# A nanobody against a helical face of a PoNi domain

The surface covered by this nanobody was a patch of helices and adjoining loops on a PoNi C-terminal domain-containing protein from Pseudoalteromonas. The patch mixed nonpolar side chains with polar and charged ones.

Target sequence: MDGQIDAVGSPNINRYIYTLWWLALLQACDVAPAHIQEVLDVIGERGKDTLLDNVAIALGDNDRPISPTLYYPEIYQNLSLTFTVPNEQKPDLLNQFAQNWYSKLENLADWHDNHNCECEFEYTDYYIGYWCFELALTANVLKIHKESLEDSVYIPIDLIR

Starting nanobody: DVQLVESGGGLVNPGGSLRLSCAASGRTVSDYHMGWFRQAPGKEREFVVAILANGKTPDAVSLEGRFTISRDNAKNTVYLQINSLRPEDTAVYYCASQRGADAYYLDDDEWYDYWGQGTLVTVSS

Predicted structure:
Amino acid sequence: MDGQIDAVGSPNINRYIYTLWWLALLQACDVAPAHIQEVLDVIGERGKDTLLDNVAIALGDNDRPISPTLYYPEIYQNLSLTFTVPNEQKPDLLNQFAQNWYSKLENLADWHDNHNCECEFEYTDYYIGYWCFELALTANVLKIHKESLEDSVYIPIDLIR
Amino acid sequence: DVQLVESGGGLVNPGGSLRLSCAASGRTVSDYHMGWFRQAPGKEREFVVAILANGKTPDAVSLEGRFTISRDNAKNTVYLQINSLRPEDTAVYYCASQRGADAYYLDDDEWYDYWGQGTLVTVSS
């Protein structure tokens, strides 16, 4: 079971989310582009996922191909589309993504059919509302102003420039 | 402290060439995105060309291919080669270093946090 790709050849959803969060935090901390490229080289997966490919290009991996395949479209479609729609439509997509963030993450464990993930969410842990880092990453690389985003507990507004 | 110092400007005839230099200290030029901008008298500052930390130069308006960016990592220096100079190329040329890793907005001067003092290029008419 370990290292198993999900039913459609996708990587494990937790690794996918962690990868995006890793990049988001590197950007938020103004890590030098050369060091981000080293992280992208370790991540690999060039040409395998639409969202990762678009994010990587925006972070300086400019010769990277963009896959037509998105590993988790049910979760990430609106975030991925933000890269291709006209600028005036981008905030609405981010707001829609944020609105559904909590529900989609809660269903992650259920969606994976009681997976062997040791994700022990206790009653006192509301990680979802504080951890939409991939939204902040997308807003920053696309210069979407935080003033155009809805007031949501799921949007880490302090990470948006 | 990060410091960028341009040099190599001067008076040139139309059709001539110049190579501008940008010596950096306090920051390694191969770690960050670097750009050249210019400002003609009475005009807003405009983007010329950029080089990414990975050494690549994304497709950008190159003013008909007359401007080429390069760098020498051993000297921690970025260069701008200007060929086929025209009177409208008369401007103060600035070297700049981007704070973040944003490769989509290399042409946006608001994303650059360190700037040189500039070097004047004058193309005689």

Every structure and binding outcome described here came from computation, not experiment. Numbering runs sequentially along each chain, without an antibody scheme. Each round made replacements in the best binder so far, called the reference.

## CDR2 and CDR3

Round 1 introduced Leu52Tyr/Asp102Val, in CDR2 and CDR3 respectively. The starting design had no reliable pose, so the old contacts were unknown. The variant outperformed it in predicted binding and became the reference. Tyr52 grazed target Asn62, and Val102 packed against target Val141. Exchanging a carboxylate for a nonpolar group beside valine plausibly helped, although neither replacement was tested alone.

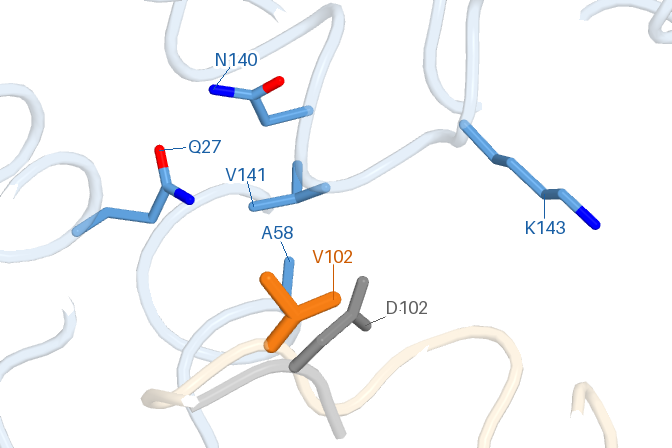
Asp102Val near target Val141 and Ala58, with the old side chain gray, the new one orange and target residues blue. These views use one predicted model apiece and draw its polar contacts as dashes; the text follows the consensus of the predictions, so the two can differ.

Round 2 made Gln98Pro/Tyr105Phe in CDR3. Gln98 had no consistent partner, while Tyr105 lay against target Leu142 and Lys143 and hydrogen-bonded to target Asn87. Much tighter binding was computed, and both replacements were kept. Phe105 retained the packing without the hydrogen bond, suggesting that the hydroxyl was dispensable. Pro98 made no lasting contact but may have stiffened the loop.

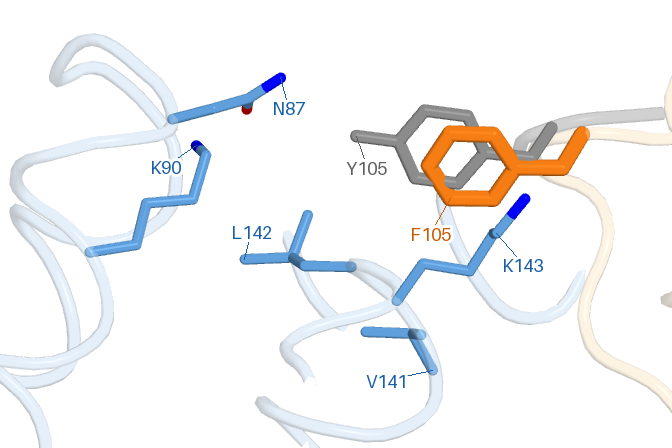
Tyr105Phe beside target Asn87, Leu142 and Lys143.

Round 3 tried Ala101Thr/Asp108Pro in CDR3. Ala101 rested on target Pro33 and Ile36, and Asp108 formed a salt bridge with target Lys143. The pair appeared to impair predicted binding severely and was dropped. No dependable pose emerged. Threonine may have crowded a small space, while proline could not supply the charge for the bridge.

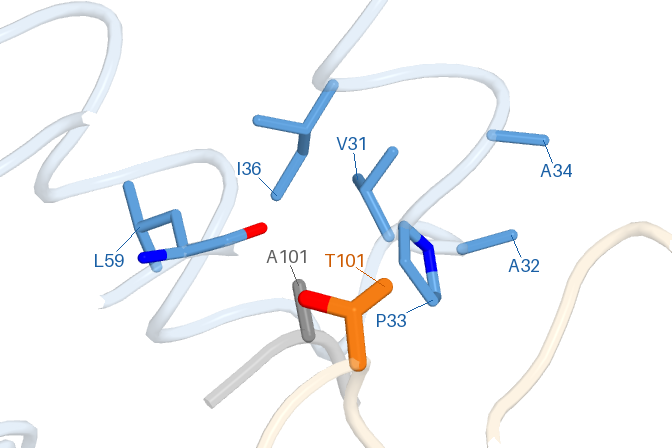
Ala101Thr laid onto the earlier design's pose, near target Pro33 and Ile36.

## CDR1 and the middle of CDR3

Round 4 brought Tyr32Phe/Ala103Leu. Tyr32 of CDR1 lay on target Ala32 and Pro33, and Ala103 shared a backbone hydrogen bond with target Ala58. The variant was expected to bind far more weakly than the reference and was set aside. Those contacts survived, and Leu103 added packing against target Ala58, Gly60 and Asn62, so the contacts did not explain the loss.

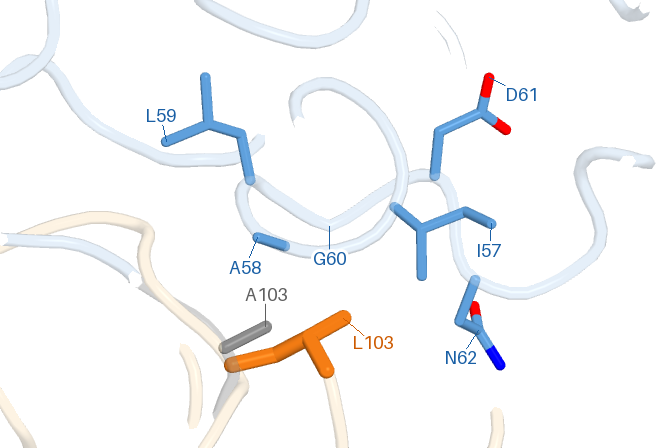
Ala103Leu beside target Ala58, Gly60 and Asn62.

Round 5 tested Ala103Tyr/Trp111Tyr. Ala103 held its backbone bond to target Ala58, and Trp111, later in CDR3, leaned on target Lys143 and Arg161. Predicted binding strength shrank sharply, and the reference stood. The variant could not be placed reliably. A second loss involving a bulky residue at binder position 103 suggested limited room, though each came with another replacement.

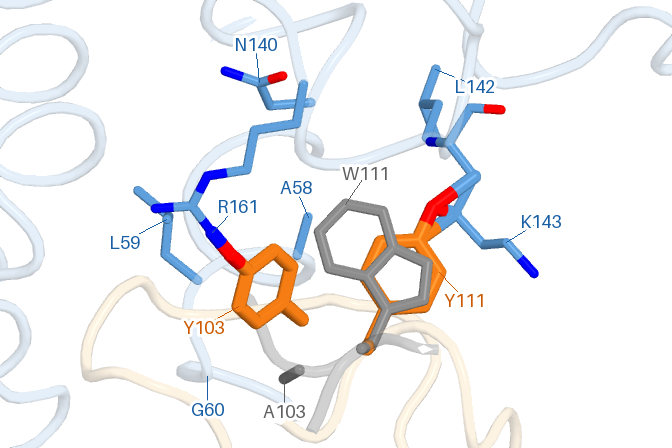
Ala103Tyr/Trp111Tyr with target Ala58, Lys143 and Arg161.

## Charged contacts and aromatic packing

Round 6 combined Lys56Arg/Phe105Tyr. Lys56 of CDR2 formed a salt bridge with target Asp63, and Phe105 covered target Leu142 and Lys143. With this pair included, the binder was predicted to underperform the reference, which was retained. Arg56 preserved the bridge, and Tyr105 kept the packing while adding a hydrogen bond to the backbone of target Leu142. Together with round 2, this hinted that the hydroxyl did not repay the cost of shedding its water.

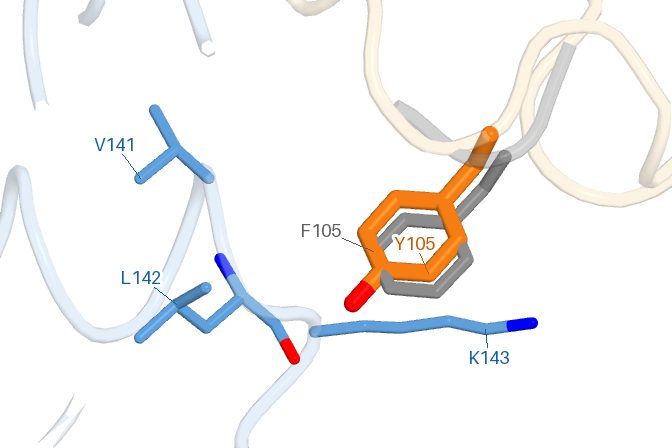
Phe105Tyr against target Val141, Leu142 and Lys143.

Round 7 made Tyr32Phe/Arg99Ser. Tyr32 touched target Ala32 and Pro33, while Arg99 of CDR3 bridged to target Asp30 but lay near the like charge of target Arg161. This binder fell short of the reference in modelled binding and was discarded. Phe32 packed as before, whereas Ser99 scarcely reached target Asp30. The weakened contact there or the missing tyrosine hydroxyl could have been responsible.

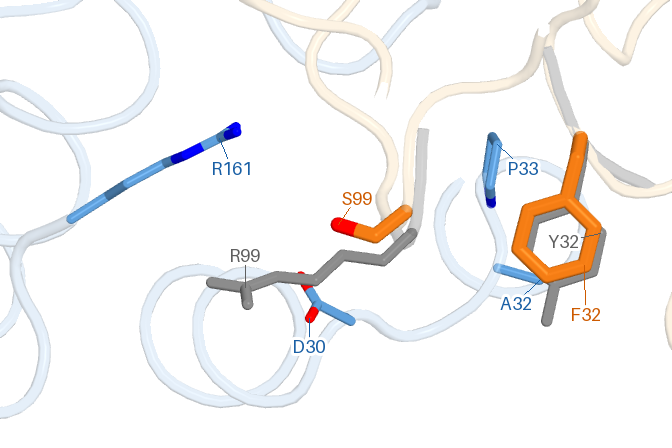
Tyr32Phe/Arg99Ser with target Asp30, Ala32, Pro33 and Arg161.

Round 8 introduced Ala53Ile/Trp111Phe. Ala53 of CDR2 contacted target Pro33, and Trp111 spanned target Lys143 and Arg161. Weaker binding was computed, so neither was kept. Ile53 additionally reached target Ala34, but Phe111 retained only target Lys143. Target Arg161 lost its salt bridge to binder Asp113 and packed against binder Arg99, perhaps an unfavorable meeting of positive charges.

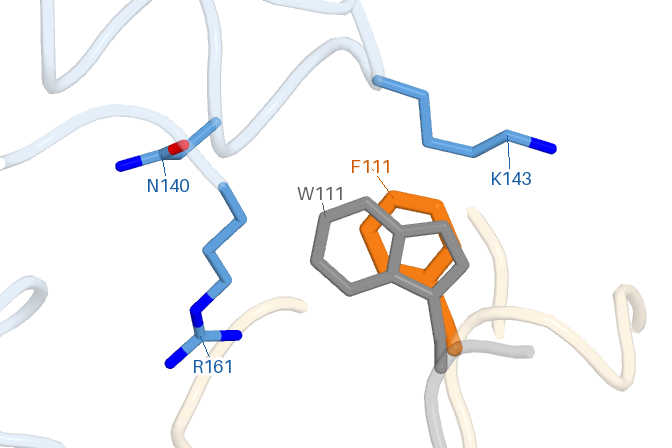
Trp111Phe near target Asn140, Lys143 and Arg161.

## The faces of the target helices

Round 9 tried Ala101Leu/Tyr104Trp. Ala101 sat on target Pro33 and Ile36, and Tyr104 lay among target Ile57, Ala58 and Leu142. The replacements appeared to damage predicted binding greatly and were abandoned. No trustworthy pose remained. Both side chains had grown, and either might have overfilled its space against the helices.

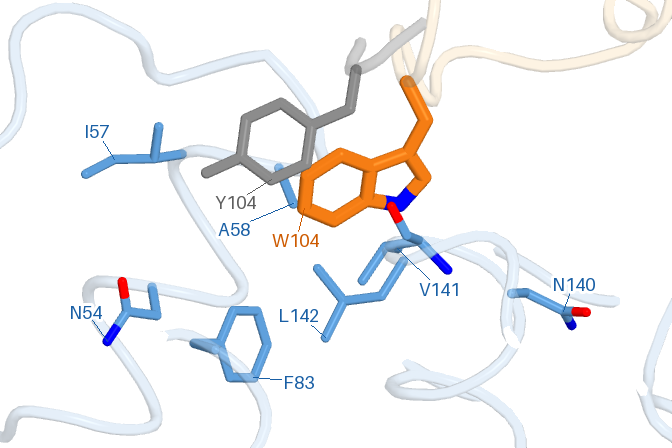
Tyr104Trp laid onto the earlier design's pose, near target Ile57, Ala58 and Leu142.

Round 10 tested Tyr32Asp/Tyr104Phe. The first tyrosine covered target Ala32 and Pro33, and the second met target Ile57, Ala58 and Leu142. Far weaker binding was expected, and the reference stayed. Phe104 kept its partners and binder Ala101 gained target Leu59, but Asp32 hardly touched the target. Putting a short, charged group on a nonpolar patch was a likely cause, although the hydroxyl of Tyr104 may also have mattered.

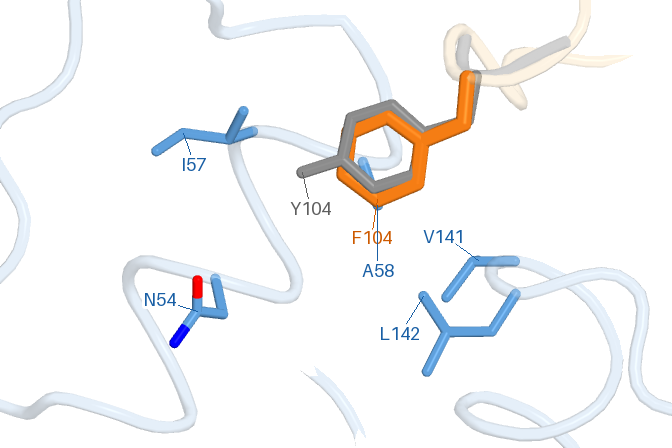
Tyr104Phe among target Ile57, Ala58 and Leu142.

Round 11 made Lys56Phe/Val102Ile. Lys56 paired with target Asp63, and Val102 touched target Val141. Predicted binding strength persisted at about the same level, and the pair was not adopted. Phe56 gave up the salt bridge and rested on target Asn62, while Ile102 extended to target Gln27 and Asn140. Binder Tyr52 and Asn54 also engaged target Gly60, and binder Phe105 reached target Val141. These gains may have offset the lost bridge.

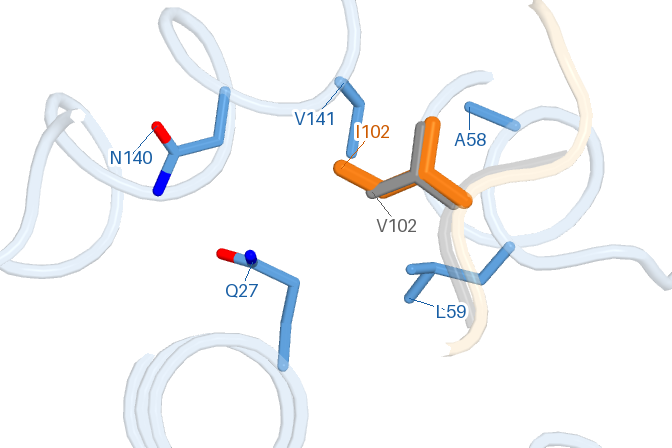
Val102Ile beside target Gln27, Asn140 and Val141.

Round 12 combined Tyr32Leu/Ala101Thr. Both old residues touched target Pro33, with Tyr32 also on target Ala32 and Ala101 on target Ile36. With these included, the binder was predicted to trail the reference by a wide margin, and it was dropped. Its pose was uncertain. Losing the ring or enlarging the alanine may have spoiled the fit around the proline.

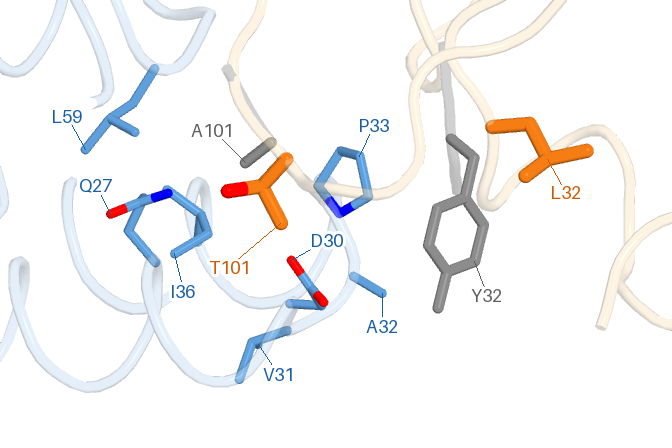
Tyr32Leu/Ala101Thr around target Ala32, Pro33 and Ile36.

## Around target Asp30, Pro33 and Lys143

Round 13 brought Ser30Thr/Glu110Asp. Ser30 of CDR1 brushed target Ala34, and Glu110 of CDR3 brushed target Lys143. This binder roughly matched the reference in predicted binding and did not replace it. Both contacts stayed marginal, as did a new one between Asp110 and target Arg161, consistent with tolerant positions at the rim.

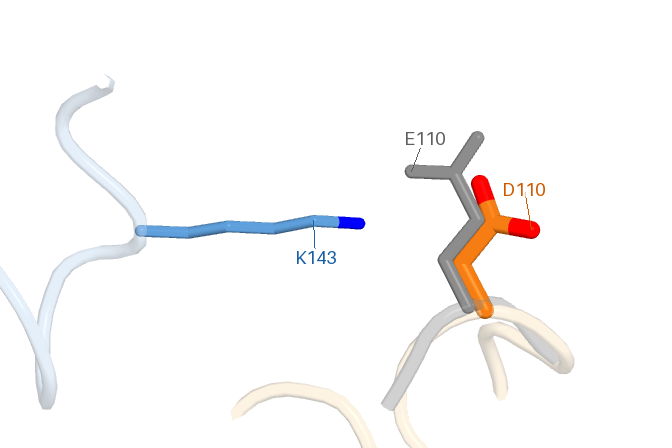
Glu110Asp near target Lys143.

Round 14 introduced Arg99Asn/Glu110Asp. Arg99 bridged to target Asp30 close to target Arg161, and Glu110 only skimmed target Lys143. Tighter binding was computed, and the variant became the reference. Asn99 still packed against target Asp30, while Asp110 had no stable partner. Binder Asn54 gained a hydrogen bond to the backbone of target Gly60, and Phe105 reached target Val141. Binder Ala101, Trp111 and Asp113 lost contacts with target Ile36, Lys143 and Arg161, respectively.

Round 13 pointed toward Asn99 as the useful replacement, without isolating it. Asparagine perhaps relieved the repulsion while preserving packing that the shorter serine had lost.

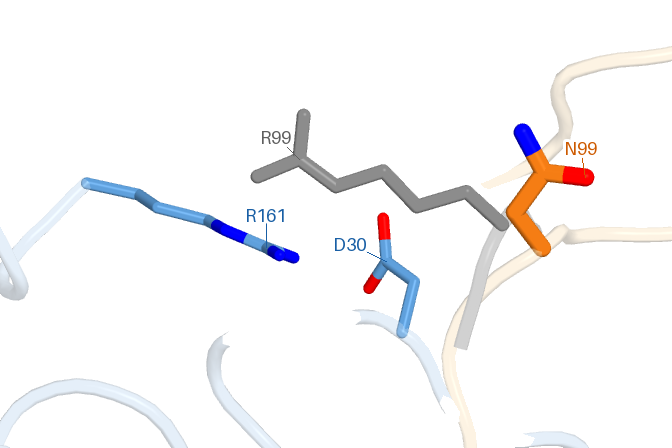
Arg99Asn with target Asp30 and Arg161.

Round 15 tried Ala101Thr/Val102Pro, at residues touching target Pro33 and Val141, respectively. The pair appeared to impair modelled binding heavily and was not kept. Pro102 still met target Val141, but Thr101 had no steady contact. Binder Asn54 and Lys56 lost target Gly60 and Asn62, although Trp111 and Asp113 recovered their partners. Every enlargement of Ala101 had accompanied a large predicted loss, suggesting a tight space, though proline may also have distorted the loop.

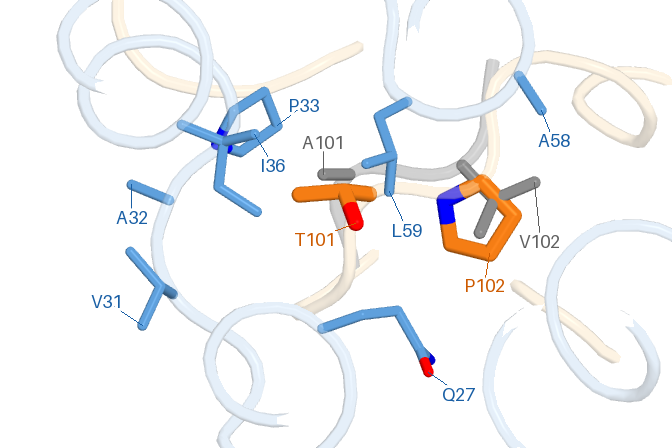
Ala101Thr/Val102Pro near target Pro33, Ile36 and Ala58.

Round 16 made Asn99Asp/Phe105Ile. Asn99 lay against target Asp30, and Phe105 spanned target Val141, Leu142 and Lys143. The variant was expected to bind much more weakly, leaving the reference in place. Asp99 set a negative charge beside target Asp30, and Ile105 kept only target Lys143. Binder Tyr104 lost target Ile57, while Ala101 regained target Ile36. Repulsion and reduced nonpolar coverage could both have contributed.

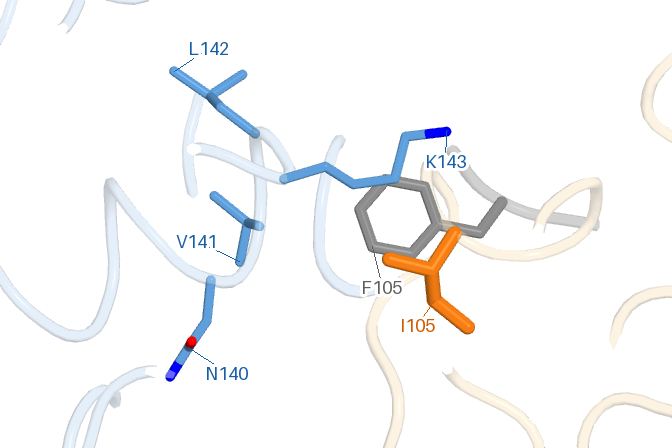
Phe105Ile beside target Val141, Leu142 and Lys143.

## The interface as a whole

The best design came from round 14 and carried Leu52Tyr/Gln98Pro/Arg99Asn/Asp102Val/Tyr105Phe/Glu110Asp. Its predicted binding was far better than that of the start, with moderate confidence in the modelled interface.

Final nanobody: DVQLVESGGGLVNPGGSLRLSCAASGRTVSDYHMGWFRQAPGKEREFVVAIYANGKTPDAVSLEGRFTISRDNAKNTVYLQINSLRPEDTAVYYCASPNGAVAYFLDDDDWYDYWGQGTLVTVSS

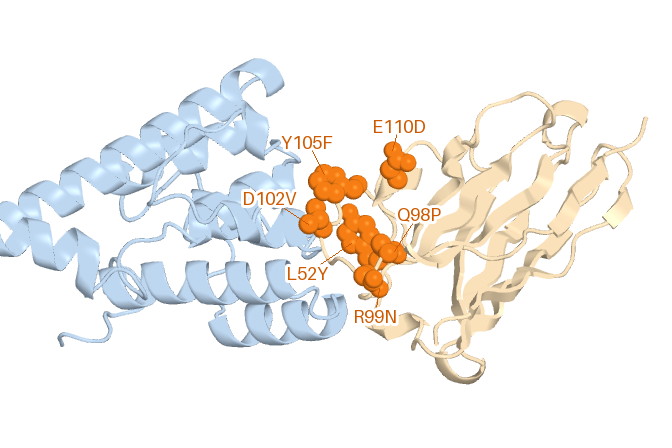
The final complex, with the target pale blue, the binder pale orange and side chains that differ from the start as orange spheres.

The predictions favored a largely nonpolar CDR3 core. It comprised small Ala101 on target Pro33, aliphatic Val102 on target Val141, and Ala103 bonded through its backbone to target Ala58. Aromatic rings completed it, with Tyr104 on target Ile57, Ala58 and Leu142, and Phe105 across target Val141 to Lys143.

Around this core, the favored design placed Tyr32 and His33 on target Pro33 and the backbone of Asp31 against target Ala34. Tyr52 and Asn54 met target Gly60 and Asn62, and neutral Asn99 met target Asp30. Lys56 and Asp108 complemented the charges of target Asp63 and Lys143.

Because replacements came in pairs, the cautions remained inferences. The predictions argued against enlarging binder positions 101 or 103, replacing Tyr32 or Tyr104, shrinking Trp111, removing the ring at 105, or placing an acid at 99.